Client: Which surface of the target does this nanobody cover? The target is a DUF493 domain-containing protein from Sporocytophaga.

Target sequence: MEDKKFKGLQERLEKLSWPSIYMFKFIVPTEKEKELVDIFEGRITEKKYSQKGNYVSVTSTFAVESGDSVLHYYKEASKIEGVVAL

Starting nanobody: QVQLQESGGGLVQPGGSLRLSCAASGRTSGLAIMGWFRQAPGKGREFVASIINRRDITDYTDSVKGRFTISRDNAKNTMYLQMNNLKPEDTATYYCARRELSGFNVFRGDYDHWGQGTQVTVSS

Here is the predicted structure of the unmutated complex.
């Protein structure tokens, strides 16, 4: 599951130069915000709530040392129920 | 299958306003992000604005913040881009696009469906 799901991403990341500034953006149900923020250790550059407040879009942009590190963040975020990667 | 059709482009003087529409037809009931992109002659296509249906979370590129407003009308399956205080730099072909958010998509900017484009020209 994880290998197939992330294989294409891994191949694209291997073609980029590292370290690099990478922008992560996810949407989660608002009750899952803390779980997502904890993955990024509070390095949040933007949050936007839906009008009713049921969903939040979280952006974390920072210098990442390798493609493997990017992949790690995607894998951790994918464990959050209801997460959508943007 | 989803089909997208833009309308509302035209010629306008600097400082003027236009409202672009993107009508969607076909299977449009799923969670999706709808976006506007633009492409000026000789340049790459750039992101302008997006909105997530049923969540109404919006995003804008910095150069249009405060001037452009994205919105949608679910009953008409139509997305809008209200463009105010237009500048010559906004001159471009504007495309609407739709990306289904049915799963964990790890590539940003990979939209599933694109319209044909509508021309916006800002000139005195």
């Amino acid at each position: 599951m994880e290998d197939k799901k992330f294989k294409g991403l891994q191949e694209r990341l291997e073609k980029l130069s590292w370290p690099s500034i990478y922008m992560f953006k996810f949407i989660v149900p608002t009750e899952k915000e803390k779980e997502l923020v904890d993955i990024f250790e509070g390095r949040i550059t933007e949050k936007k709530y839906s009008q009713k407040g049921n969903y939040v879009s979280v952006t974390s942009t920072f210098a990442v040392e390798s493609g493997d590190s990017v992949l790690h963040y995607y894998k951790e975020a994918s464990k959050i129920e209801g997460v959508v990667a943007l | 299958q989803v089909q997208l059709q833009e309308s509302g482009g035209g010629l306008v003087q600097p400082g003027g306003s236009l409202r672009l529409s993107c009508a969607a037809s076909g299977r449009t009931s799923g969670l999706a992000i709808m976006g506007w992109f633009r492409q000026a002659p000789g340049k790459g296509r750039e992101f302008v604005a997006s909105i997530i249906n049923r969540r109404d979370i919006t995003d804008y590129t910095d150069s249009v913040k405060g001037r452009f407003t994205i919105s949608r009308d679910n009953a008409k399956n139509t997305m809008y881009l209200q463009m105010n205080n237009l500048k010559p730099e906004d001159t471009a072909t504007y495309y609407c696009a739709r990306r289904e958010l049915s799963g964990f998509n790890v590539f940003r900017g990979d939209y599933d469906h694109w319209g044909q484009g509508t021309q916006v020209t800002v000139s005195s």

Consultant: CDR2 lies against the target's strands around K48, Y55 and S57, while CDR3 covers helical residues F6, L9, R12 and Y74 and the tail from V83 to L86. Numbering is sequential along each chain, with no antibody scheme. All structures and binding outcomes here are computed, not measured.

Client: The first step is R to Y at position 99 in CDR3. The arginine hydrogen-bonds to the backbone of target A85.

Consultant: Predicted binding is weaker, and no reliable pose emerges. A bulky ring may fit poorly beside the target's tail.

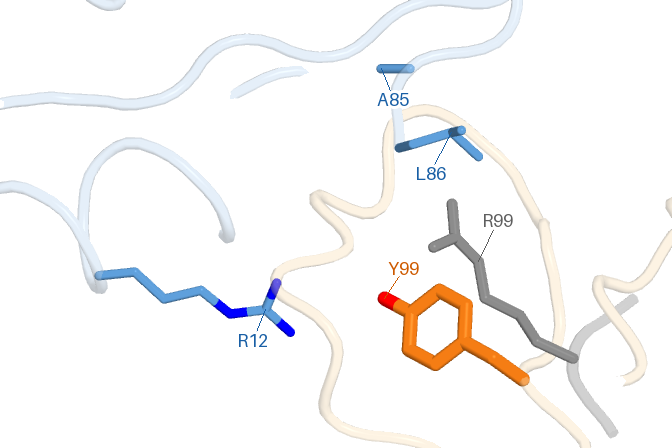
R to Y at position 99 near target R12, A85 and L86, with the old side chain gray, the new one orange and target residues blue. These views use one predicted model apiece and draw its polar contacts as dashes; the description keeps to bonds found in a majority of the models.

Client: What about D to W at position 59 in CDR2, where the aspartate forms salt bridges with target K25 and K48?

Consultant: That gives weaker predicted binding, with the nanobody's placement uncertain. Tryptophan has no negative charge to offer the two lysines, which probably matters.

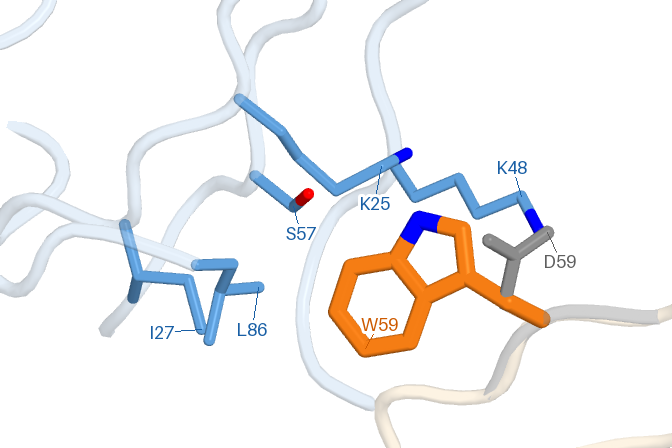
D to W at position 59, overlaid on the parent's pose, with target K25 and K48.

Client: Next come I to V at position 33, D to S at position 59 and D to W at position 110. I33 grazes target L86, D59 pairs with the lysines, and D110 forms a salt bridge with target R12.

Consultant: Predicted binding weakens, and the model settles on no clear arrangement. Both acidic partners for the target's positive charges disappear, but the three mutations' effects can't be separated.

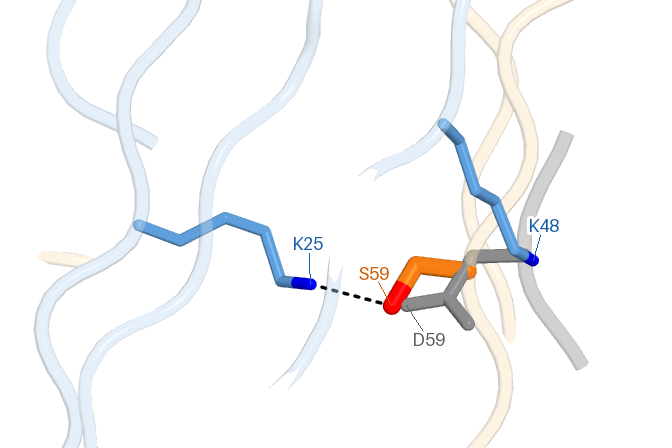
D to S at position 59 beside target K25 and K48.

Client: Consider R to P at position 55, F to M at position 107 and R to F at position 108. Binder R55 hydrogen-bonds to and rests against target Y55, F107 contacts target L9 and R12, and R108 lies against target L86.

Consultant: This combination is weaker in predicted binding and lacks a dependable pose. Proline might strain CDR2, though any of the three could be responsible.

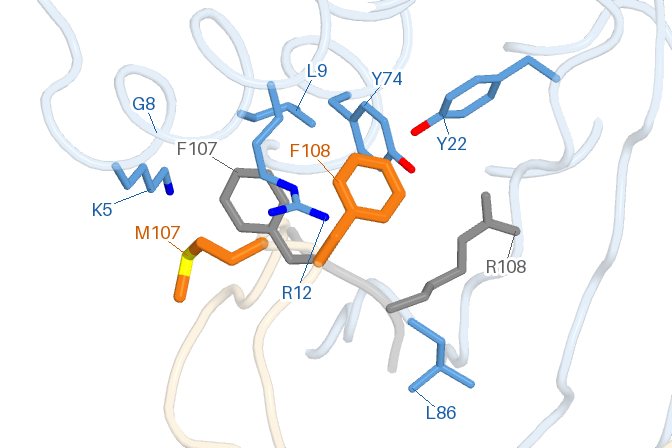
R to F at position 108 and F to M at position 107, near target L9, R12 and L86.

Client: And D to V at position 110 alone, replacing the salt-bridge partner of target R12?

Consultant: Predicted binding is essentially unchanged, so the parent sequence stays. Valine only brushes R12. Binder L31 gains contact with target V84, while R99 loses its hydrogen bond to target A85. The salt bridge seems dispensable here, or the new packing offsets its loss.

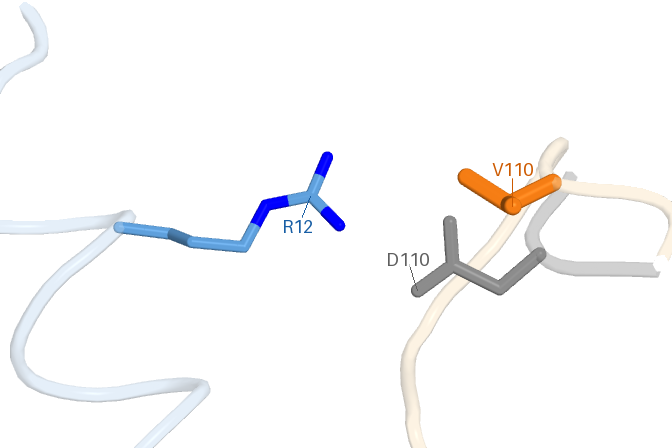
D to V at position 110 beside target R12.

Client: How does R to L at position 99 fare? The parent's arginine has that hydrogen bond to target A85.

Consultant: The prediction is for weaker binding, without a trustworthy pose. Like tyrosine, leucine may be an awkward bulk where the flexible arginine can adapt.

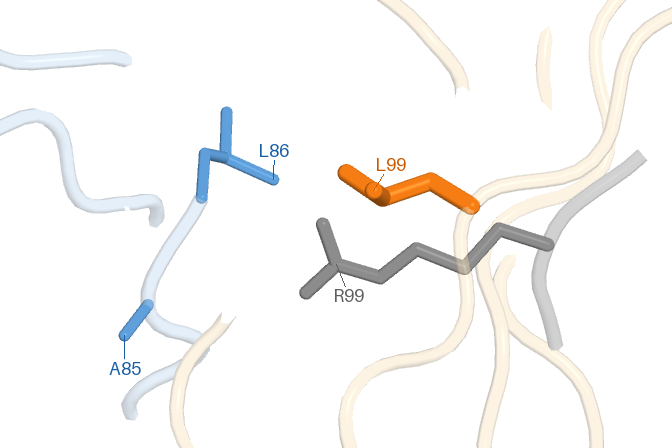
R to L at position 99 near target A85 and L86.

Client: Now R to L at position 55, where the arginine both touches and hydrogen-bonds to target Y55.

Consultant: Predicted binding is stronger, and this becomes the parent sequence. Leucine nestles against target S50 and Y55 and makes a backbone-to-backbone hydrogen bond with target Q51. Binder I57 also reaches target Y49. A compact hydrophobic side chain probably suits the tyrosine's face and lets CDR2 settle closer.

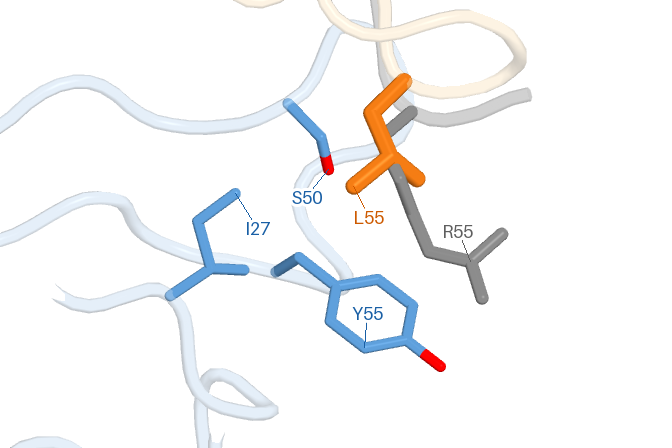
R to L at position 55 among target I27, S50 and Y55.

Client: This step combines D to M at position 56, D to P at position 59 and F to H at position 104. D56 skims target Q51. D59 pairs with target K25 and K48, though near the like-charged E46. F104 sits among target F6, F26, S78, V83 and A85.

Consultant: Predicted binding is much weaker, with no convincing pose. Losing the salt bridges and putting polar histidine into a largely hydrophobic patch are both plausible causes.

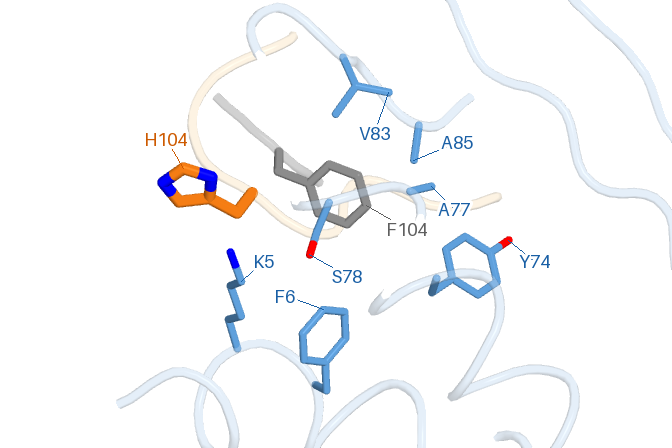
F to H at position 104, overlaid on the parent's pose, near target F6, S78, V83 and A85.

Client: What does D to S at position 59 do by itself, given the aspartate's salt bridges to target K25 and K48?

Consultant: It leaves predicted binding far weaker and the pose unresolved. Even a small polar replacement falls short, suggesting that attraction to the lysines outweighs any repulsion from target E46.

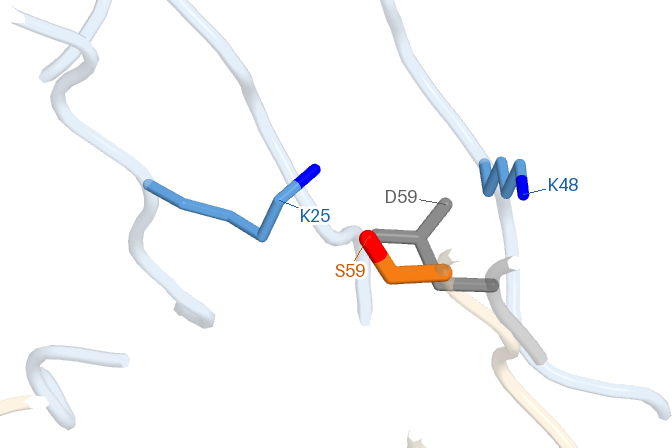
D to S at position 59 with target K25 and K48.

Client: Take I to F at position 57, V to P at position 106 and R to F at position 108. On the target, the isoleucine touches K48, Y49, S50 and S57, the valine F6, L9 and Y74, and the arginine L86.

Consultant: Together they make predicted binding stronger, and all three enter the parent sequence. Binder F57 keeps those contacts and adds target I27, Y55 and V56. P106 retains target L9 and Y74, and F108 touches target Y74 as well as L86. Binder L55 takes over target I27 from binder I52, but loses target S50 and the Q51 hydrogen bond. Broader aromatic packing and a stiffer CDR3 may help, though no single mutation can take the credit.

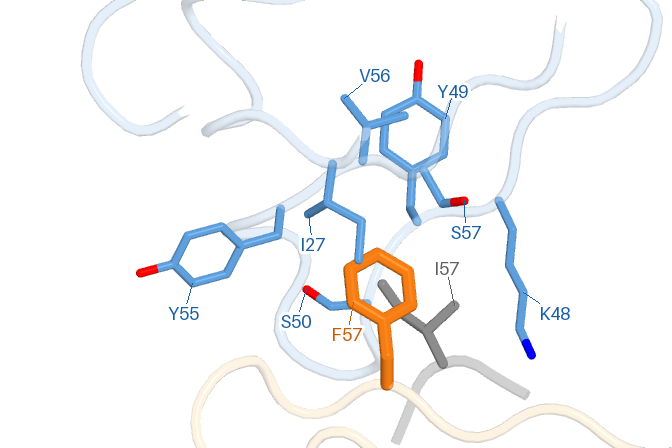
I to F at position 57 among target I27, K48, Y49, S50, Y55, V56 and S57.

Client: Then L to N at position 55? The leucine now leans on target I27 and Y55.

Consultant: Much weaker predicted binding follows, and no pose is reliable. Asparagine is about leucine's size but polar, so this spot likely needs nonpolar surface, which even arginine's long stem partly supplies.

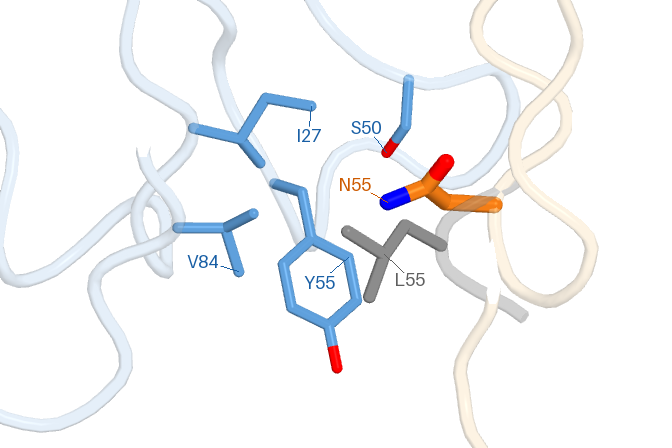
L to N at position 55 near target I27, S50 and Y55.

Client: What happens with R to A at position 99? In this parent, the arginine rests on target L86.

Consultant: Predicted binding comes out stronger, so A99 joins the parent sequence. Alanine makes no lasting target contact, but binder S102 gains a backbone-to-backbone hydrogen bond with target A85. Binder I52 loses target L86, and F104 loses target S78 and A85. Removing bulk may let CDR3 reseat against the tail, as tyrosine and leucine perhaps could not, although they were tried in an earlier parent.

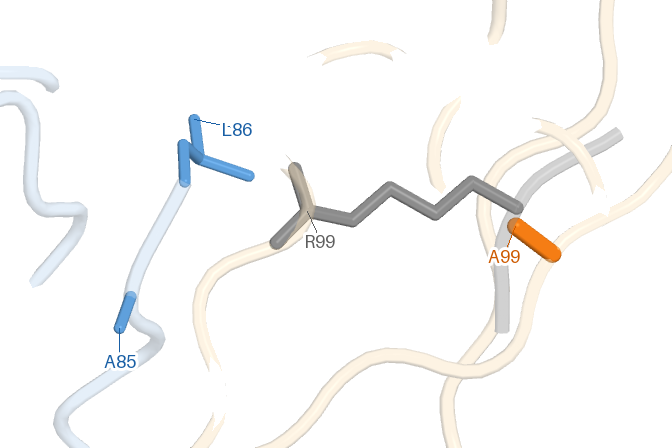
R to A at position 99 near target A85 and L86.

Client: Next is S to L at position 102, whose backbone makes that bond with target A85.

Consultant: Here predicted binding is far weaker. Leucine merely grazes target K5, and its backbone no longer bonds to A85. The larger side chain probably shifts the loop out of its pairing geometry.

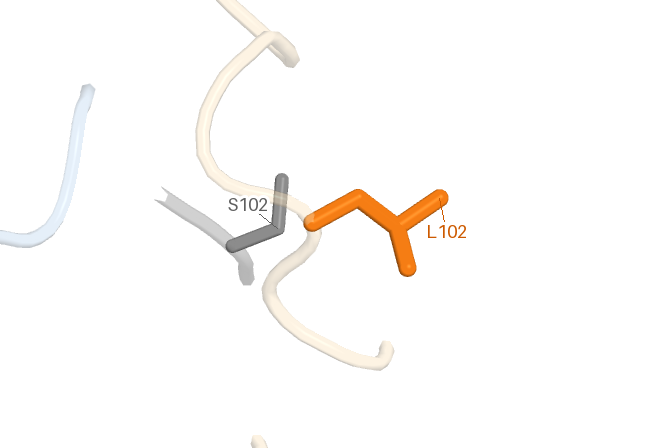
S to L at position 102, with no target residue near enough to draw.

Client: And D to R at position 110, where the aspartate still pairs with target R12?

Consultant: Predicted binding becomes much weaker. The new arginine lies against R12, positive beside positive. F104 picks up target S78, V83 and A85, but the S102 backbone bond and P106's contact with target L9 vanish. Since neutral valine was tolerated earlier, repulsion is a likelier cause than the missing salt bridge.

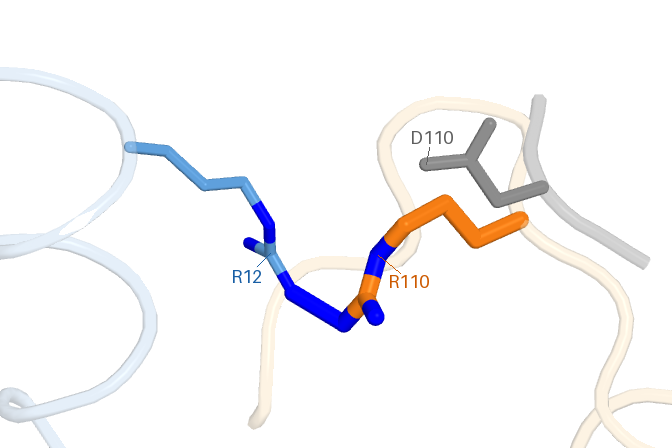
D to R at position 110 beside target R12.

Client: Suppose we make L to Q at position 31, F to M at position 57 and G to S at position 103. L31 contacts target V84, F57 spans the strand patch, and G103 lightly touches target S78 and V83 through A85.

Consultant: The result is far weaker predicted binding. Neither Q31 nor S103 holds a target contact, and M57 keeps only target I27, S50 and S57. Binder L101 loses target L86, while P106 loses its packing and F107 its backbone bond with target A85. Both patches seem to loosen, but the blame can't be divided.

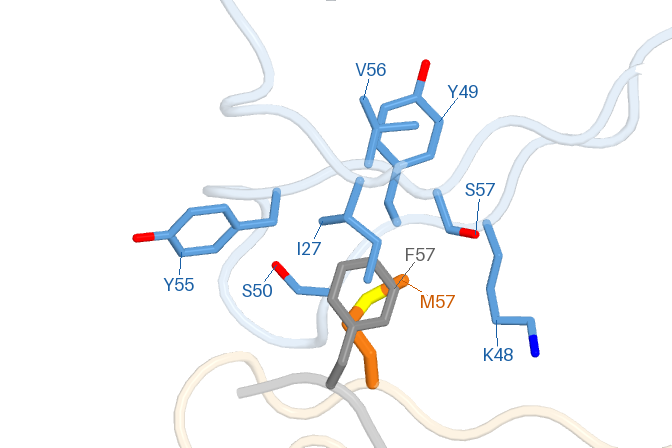
F to M at position 57 with target I27, S50, S57 and their neighbors.

Client: How about F to P at position 57, S to F at position 102 and G to V at position 103? The originals cover the strands, bond to target A85 and brush the tail, respectively.

Consultant: With these, predicted binding is much weaker and the placement unclear. Proline removes the aromatic ring, and two larger residues may crowd CDR3. Either could be enough.

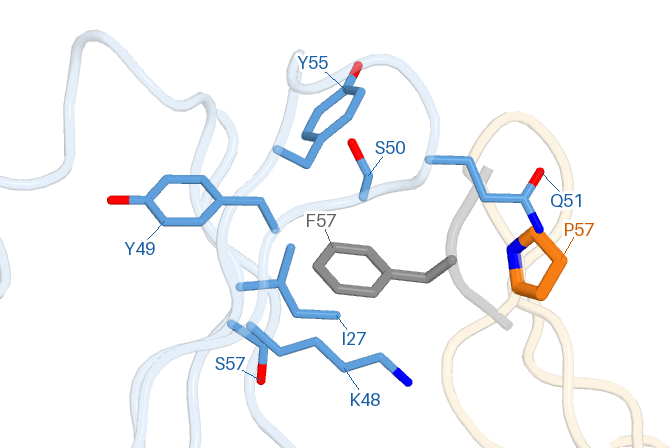
F to P at position 57, overlaid on the parent's pose, near target I27, K48, Y49 and Y55.

Client: Another step brings I to L at position 52, S to N at position 102 and F to N at position 108. I52 just reaches target I27, S102 bonds to target A85, and F108 now lies on target L9 and R12.

Consultant: Binding is predicted to be far weaker. L52 still only skims I27, N102 has no stable contact, and N108 hardly meets R12. Binder N105 gains a hydrogen bond to the backbone of target K5, but D110's salt bridge breaks. The CDR3 mutations look the likelier culprits, though neither is isolated.

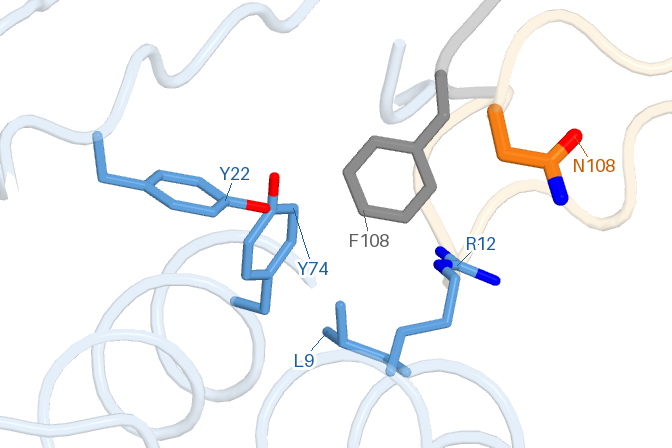
F to N at position 108 near target L9, R12, Y22 and Y74.

Client: What of F to L at position 57 alone? The ring touches target I27, K48 through S50, and Y55 through S57.

Consultant: Predicted binding ends up much weaker, with no dependable pose. Hydrophobicity alone appears insufficient in this parent, and the broad, flat ring probably covers the strands better.

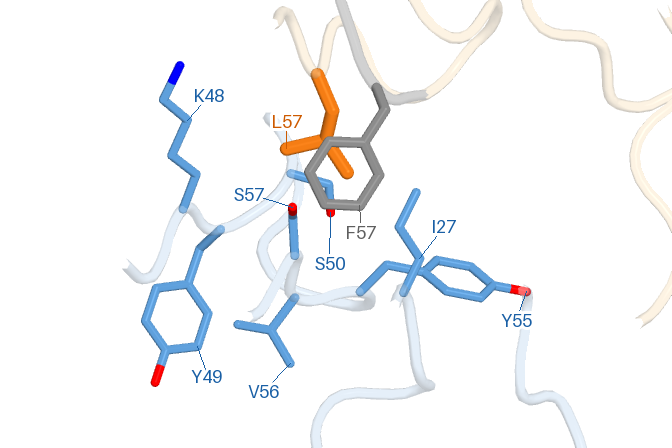
F to L at position 57 among target I27, K48, Y49, S50, Y55, V56 and S57.

Client: Which design is best overall?

Consultant: The parent sequence carrying L55, F57, A99, P106 and F108. Its predicted binding is far stronger than the starting design's, with moderate confidence in the modelled interface.

Final sequence: QVQLQESGGGLVQPGGSLRLSCAASGRTSGLAIMGWFRQAPGKGREFVASIINRLDFTDYTDSVKGRFTISRDNAKNTMYLQMNNLKPEDTATYYCARAELSGFNPFFGDYDHWGQGTQVTVSS

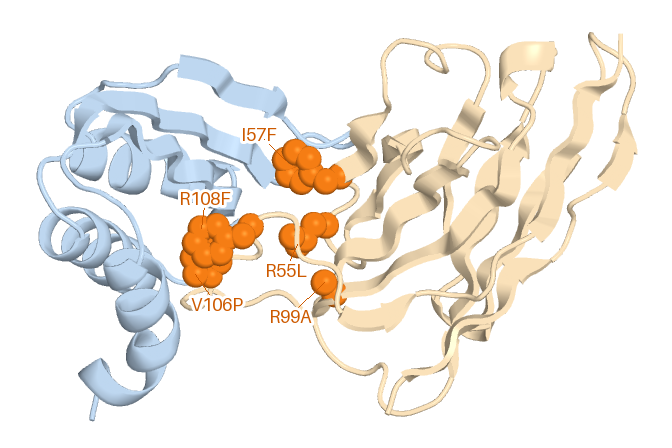
The whole final complex, with the target pale blue, the binder pale orange and side chains that differ from the start as orange spheres.

Client: So what does this target want from a binder?

Consultant: On the strands, the predictions favor a hydrophobic residue at binder position 55, against target I27 and Y55, and an aromatic ring at 57, next to T58's backbone bond with target K48. They also favor aspartate at 59, although its salt bridges aren't among the final model's contacts.

Along the tail, they favor small residues at binder positions 99 and 102, with S102 and F107 bonding to target A85 through their backbones, and L31 and L101 covering target V84. Binder F104, P106 and F108 supply nonpolar packing on the helices, though none was tested alone.

They argue against bulky replacements at binder positions 99 and 102, a short polar residue at 55, giving up the ring at 57 or the acid at 59, and a positive charge at 110 facing target R12.